A protein surface made mostly of β-strands poses an awkward chemical problem. Greasy side chains that favor burial lie beside polar and charged ones that give up water reluctantly, and a binder has to accommodate both. Here that surface belongs to a PaaI family thioesterase, and the binder is a 92-residue minibinder.

Target: MDGGGENLGGPQLVTEGEWAGWRTWRGSDPFEDQSGPFYFRDEDDGTVRCAFRAEKKHMNGGGFMHGGCMMTFADFCLFAIGWKALKDTRAVTVSLNGEFVGPAAVGDLIEATGEIVRDGGSLLFVRGVLSTGGRAMLSFSGVVKKIRSR

Starting binder: DDDAIDAFVDDARDFLREFLDDGDDFAVLVFDLSEDDDDDDGDDVVMVELTRIDPDDDDSIRVVVVIYRDGVLQNYNMNVDEFRDFLRDLRR

Structure prediction before any mutation:
Amino acid sequence: MDGGGENLGGPQLVTEGEWAGWRTWRGSDPFEDQSGPFYFRDEDDGTVRCAFRAEKKHMNGGGFMHGGCMMTFADFCLFAIGWKALKDTRAVTVSLNGEFVGPAAVGDLIEATGEIVRDGGSLLFVRGVLSTGGRAMLSFSGVVKKIRSR
Amino acid sequence: DDDAIDAFVDDARDFLREFLDDGDDFAVLVFDLSEDDDDDDGDDVVMVELTRIDPDDDDSIRVVVVIYRDGVLQNYNMNVDEFRDFLRDLRR
Repeated sequence: MDGGGENLGGPQLVTEGEWAGWRTWRGSDPFEDQSGPFYFRDEDDGTVRCAFRAEKKHMNGGGFMHGGCMMTFADFCLFAIGWKALKDTRAVTVSLNGEFVGPAAVGDLIEATGEIVRDGGSLLFVRGVLSTGGRAMLSFSGVVKKIRSR
Repeated sequence: DDDAIDAFVDDARDFLREFLDDGDDFAVLVFDLSEDDDDDDGDDVVMVELTRIDPDDDDSIRVVVVIYRDGVLQNYNMNVDEFRDFLRDLRR
């Protein structure tokens, strides 16, 4: 489900540590278990904030965050931003677009905010921006297809 | 029929003009292509996203067009000039 797969357990609330109060799908997505951990949280204004702390494993050979890592996190963000709309349904990513506009490095707090631009009968359209320290890194958008259960 | 396409093209041209005039870094247009039933599943849509990569260079504006119609998804990435051509070609 996170990044295109079935999410059988729903997001877990983190209860300890620096991410206490955030949610995660840790343990439910083998690719994101390696590439994450990624987190999200509902904000008081109804939006969803996504975040993770950049580590060495996220970097390219030049010491900046790999574009593939940014896209992996953007895919996570599609599902996190839309998590209530996708509750109790299976869904897959069918489009993910991104424009890379800034770098990130080890230790940076990577954040994303965004919105559902359209919640249709079978498709969810989402957009957002990845940033660090208030500086944009990636403008992204994507489409998630809801898969009817039975 | 393409009355919805003509309306989309008009809205998209206005949307682009406003984006260029306003200097915003990003904007999104979602246009419903479905006819008749406002309560229908409403799956026929076009999404247009504009992103300004360099605020001092309009040639840096990227346009993403996602069309979902008749069960088929099409995804286009283009610049502003290509987008104007795309809109012109839709209206034939």

All structures and binding effects here are computed estimates that experiments would need to confirm. The starting binder, which has no reliably predicted position on the target, is the first running best. Each mutant is made from the running best and compared with it, and mutations are always in the binder.

Problem: Is M47L predicted to give the target a stronger partner than the running best?

Solution: No, an equivalent one. In the binder's second strand, flexible methionine becomes branched leucine, with little change in greasiness. Neither version settles into a dependable pose, so there are no contacts to interpret, and M47 stays.

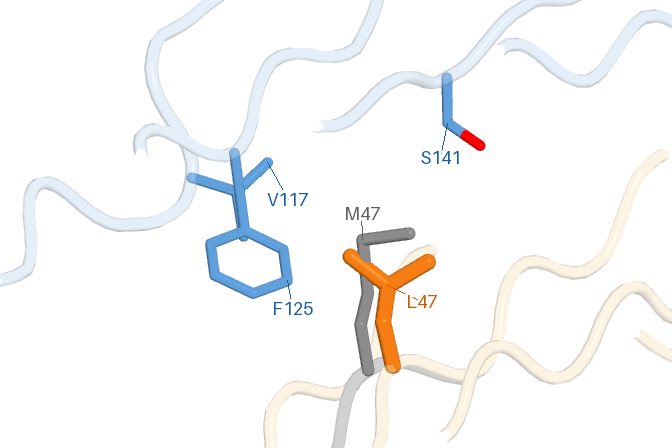
M47L near target V117, F125 and S141, with the old side chain gray, the new one orange and target residues blue. Dashes in these pictures mark polar contacts in a single prediction; some don't hold up in repeat predictions, and the text doesn't count them.

Problem: Does V28I strengthen the binder's modelled hold on the target?

Solution: No, predicted binding stays roughly where it was. The slightly larger isoleucine, in the first strand, rests against target V117 and R127, whereas the valine version has no clear placement. These contacts bring no overall gain, and the mutation is not kept.

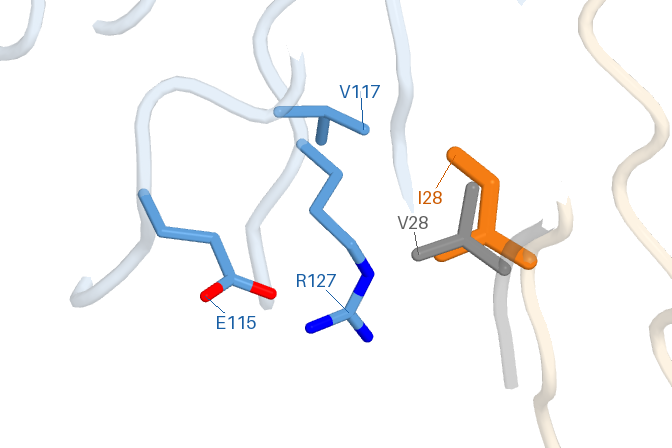
V28I near target E115, V117 and R127.

Problem: Is the mutant with Y68Q and N77Q expected to hold onto the target as well as before?

Solution: Yes, about as well. An aromatic ring in the third strand becomes an amide, and an amide in the fourth strand grows longer. The pose remains uncertain, so little can be learned about either position, and neither mutation is kept.

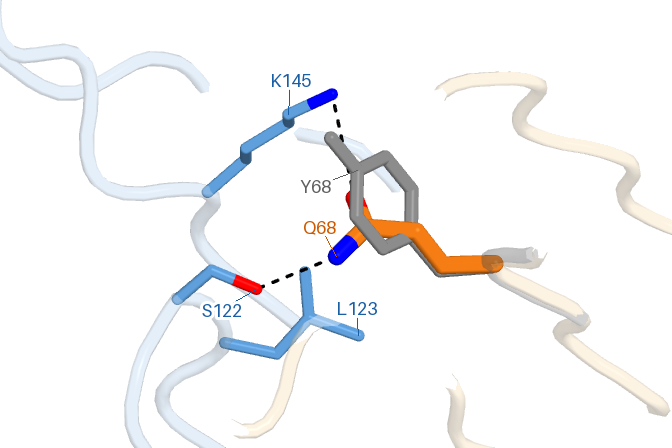
Y68Q near target S122, L123 and K145, with the old binder laid onto the new pose.

Problem: Will E49N let the binder engage the target more strongly in the prediction?

Solution: Yes, more strongly. The glutamate version has no trustworthy pose, but the asparagine, in the second strand, hydrogen-bonds to target R127 and lies against S141. A short, neutral amide may fit this spot better than a long carboxylate, which is costly to strip of water. This mutant becomes the running best.

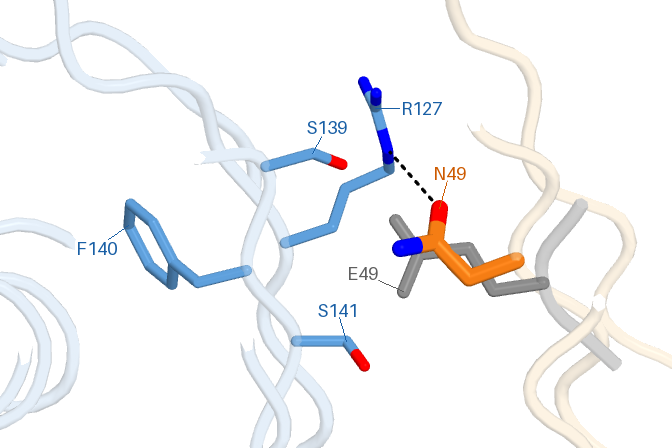
E49N near target R127, S139, F140 and S141.

Problem: Does V64A give the target a stronger predicted partner?

Solution: No, an equivalent one. Valine and alanine both touch target N97 from the third strand, suggesting that the extra bulk matters little. Elsewhere, binder N49 gains a hydrogen bond to target S139, while binder N77 loses one to target E99. V64 stays.

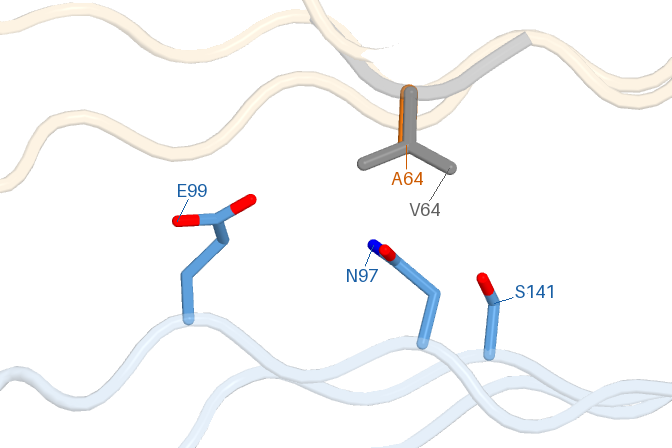
V64A near target N97, E99 and S141.

Problem: Is L73R expected to strengthen the binder's hold?

Solution: No, predicted binding gets much weaker. The leucine, in the fourth strand, sits against target V94, and with arginine the binder no longer has a reliable pose. A long, charged side chain is probably a poor replacement at this hydrophobic contact. L73 stays.

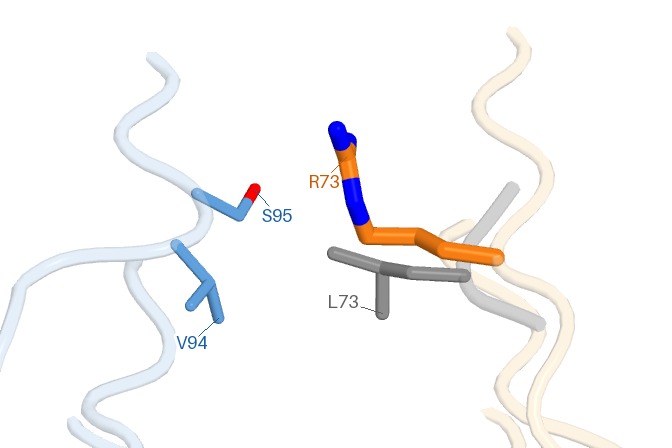
L73R near target V94 and S95.

Problem: Does the mutant with F26I and V66I still hold on as well in the model?

Solution: No, it holds on less well. In the first strand, F26 covers target V129, A136 and S139, while isoleucine misses A136. In the third strand, V66 only grazes target N97, F125 and V143, while isoleucine presses against V143. Binder M47 also trades target S141 for V117, and binder V28 loses target V117. Losing the ring's reach may be the cause, but this mutant cannot separate the two mutations. Neither is kept.

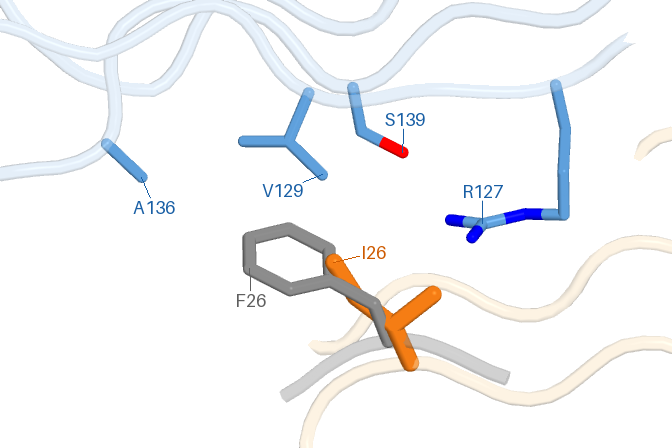
F26I near target R127, V129, A136 and S139.

Problem: Will G42E make the predicted engagement stronger?

Solution: No, it is about as strong. This loop residue hydrogen-bonds to target R118 through its backbone, which glycine and glutamate can both do. The added negative charge forms no salt bridge with that arginine. Binder N49 picks up a hydrogen bond to target S139 without an overall benefit, and G42 stays.

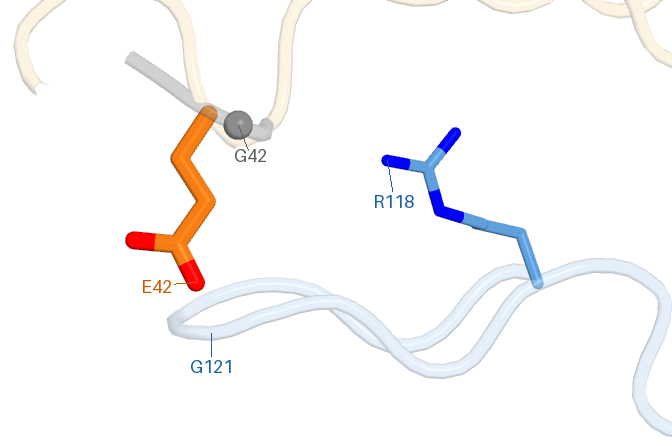
G42E near target R118 and G121.

Problem: Is V45A predicted to make the binder a stronger partner?

Solution: Yes, a much stronger one. The valine, in the second strand, contacts target F125, and the smaller alanine contacts both F125 and R118. Binder V30 now meets target R118 too, and binder N49 hydrogen-bonds to target S139, although that bond also appears in mutants that gain nothing. A plausible reading is that trimming the branched side chain lets the surfaces sit closer together. V45A joins E49N in the running best.

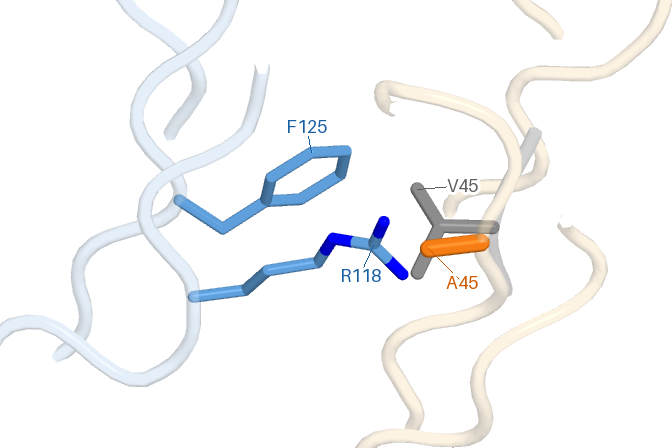
V45A near target R118 and F125.

Problem: Do V28N and S34N together strengthen the computed hold on the target?

Solution: Yes, they strengthen it. At binder position 28, valine touches target V117 and R127, while asparagine keeps only R127. At loop position 34, serine and asparagine both just brush target R118. Binder A45 also loses its contact with R118. These contacts do not explain the gain, and neither mutation can be credited alone. Both are carried into the running best.

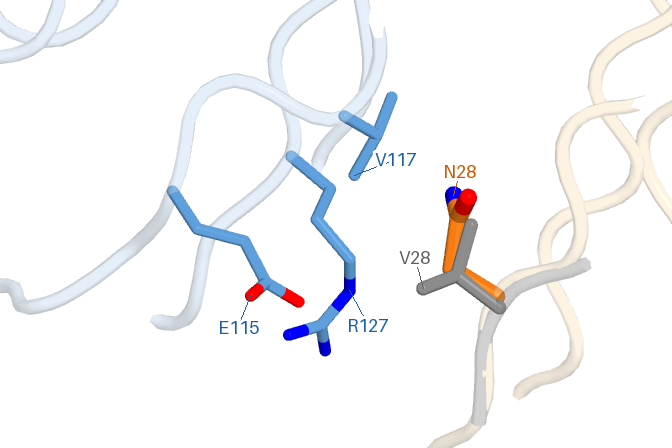
V28N near target E115, V117 and R127.

Problem: Is the V46I mutant expected to hold on as well as before?

Solution: Yes, just as well. Neither side chain makes a lasting contact with the target. Side chains alternate faces along a strand, so this one probably points away from the surface that binder A45 and M47 present. V46 stays.

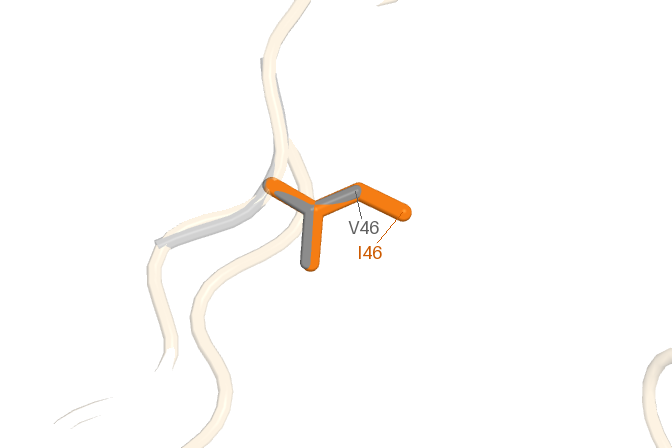
V46I, with no target residue close enough to be drawn.

Problem: Will Y68V let the modelled binder engage more strongly?

Solution: No, about as strongly. The tyrosine lies against target L123, and valine touches both L123 and F125. A smaller hydrophobic side chain seems to serve as well as the ring here, but with no advantage to the change, Y68 stays.

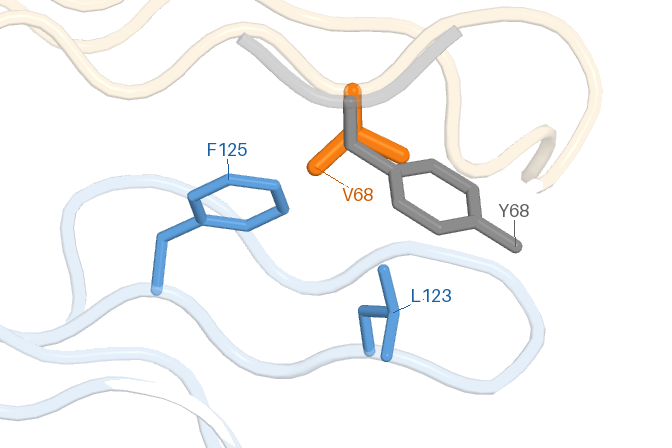
Y68V near target L123 and F125.

Problem: Do V30L and V64A together give the target a stronger predicted partner?

Solution: No, an equivalent one. Leucine at binder position 30, in the first strand, meets the same target V117 and R118 as valine, and alanine at 64 still reaches target N97. Binder N28 gains contact with target V117, while binder N77 loses its hydrogen bond to target E99, as it does with V64A alone. Both positions appear to tolerate these size changes, and neither mutation is kept.

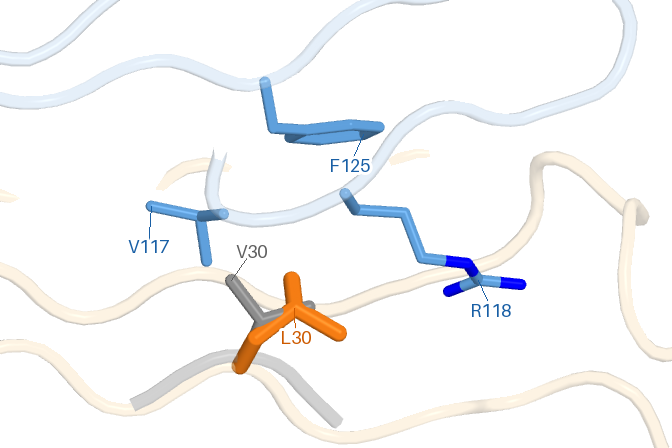
V30L near target V117, R118 and F125.

Problem: Is A4L computed to strengthen the binder's hold?

Solution: No, binding stays roughly where it was. This position in the first helix has no persistent contact with the target as alanine or as leucine, so the added hydrophobic surface apparently finds nothing there to cover. A4 stays.

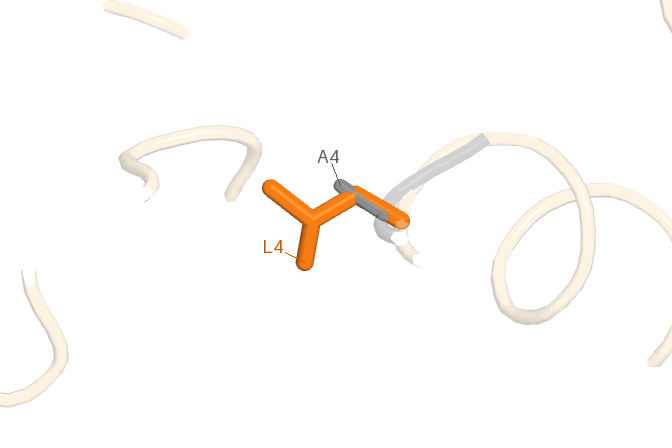
A4L, with no target residue close enough to be drawn.

Problem: Does the M47Y mutant still hold onto the target as well in the prediction?

Solution: No, it holds on far less well. Methionine lies against target F125 and S141, and tyrosine keeps both and adds V117. Its neighbors shift, however: binder A45 trades target F125 for R118, and binder N49 loses contact with target S141. The bulky, rigid ring probably disturbs a fit that slender methionine allows. The earlier leucine mutant, lacking a reliable pose, says little about this fit. M47 stays.

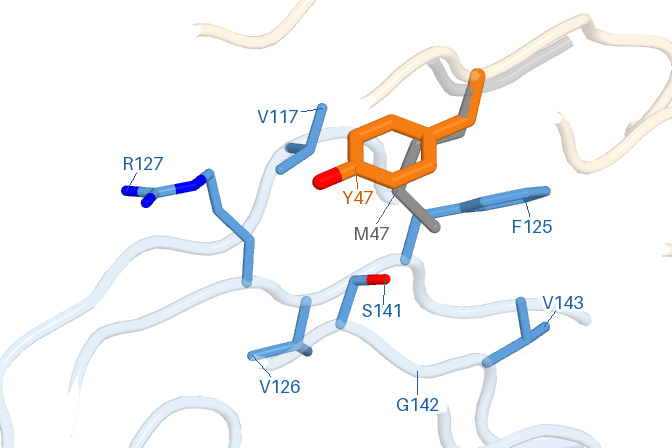
M47Y near target V117, F125, R127 and S141.

Problem: Will F26D let the binder engage more strongly, as modelled?

Solution: No, less strongly. Aspartate forms a salt bridge with target R127 but gives up the phenylalanine's contacts with target V129, A136 and S139. An exposed ion pair, competing with water, probably cannot repay the lost coverage. This agrees with the weaker prediction for the mutant containing F26I, and F26 stays.

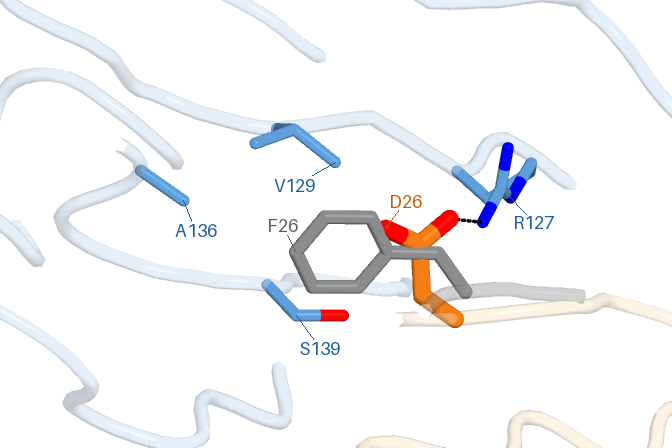
F26D near target R127, V129, A136 and S139.

The best design overall carries V28N, S34N, V45A and E49N. It is predicted to bind far better than the start, with a confidently modelled interface.

Final binder: DDDAIDAFVDDARDFLREFLDDGDDFANLVFDLNEDDDDDDGDDAVMVNLTRIDPDDDDSIRVVVVIYRDGVLQNYNMNVDEFRDFLRDLRR

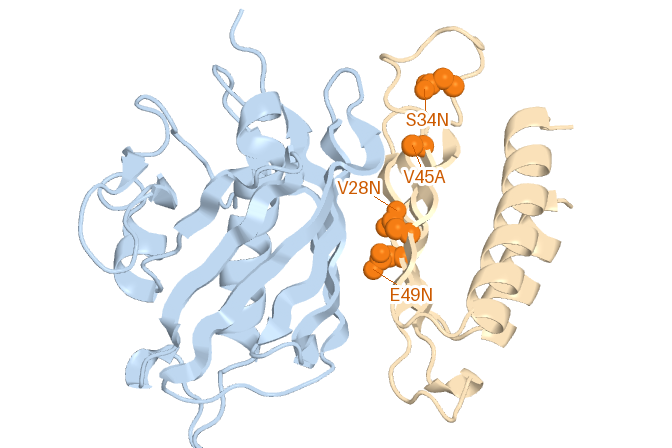
The whole final complex, with the target pale blue, the binder pale orange and the side chains that differ from the start as orange spheres.

The predictions favor a binder that lays its strands across the target's, with closely sized side chains in the middle. That means a small alanine at binder position 45 against target F125, a flexible methionine at 47 against target F125 and S141, and a short, neutral amide at 49 beside target S139 and S141. They also favor a broad aromatic ring at binder position 26 over target V129 and A136, and a hydrophobic leucine at 73, which in the final model rests on target S95 and V143. Asparagines at binder positions 28 and 34 are favored as a pair, for reasons that remain unclear.

Polar contacts complete the modelled interface, though their individual worth is largely untested. Binder D32 forms a salt bridge with target R118, and the binder loop from D41 to D43 hydrogen-bonds to target R118 and G121 through L123. Binder T51 hydrogen-bonds to target S139, binder N75 to target S95 and N97, and binder N77 to target E99.

The predictions tolerate the substitutions tried at binder positions 30, 42, 64 and 68, and show no reward for extra bulk at 4 or 46, away from the target. They disfavor a branched valine at 45, a bulky ring at 47, a glutamate at 49, and charged replacements for the hydrophobic side chains at 26 and 73, even when the charge finds a partner.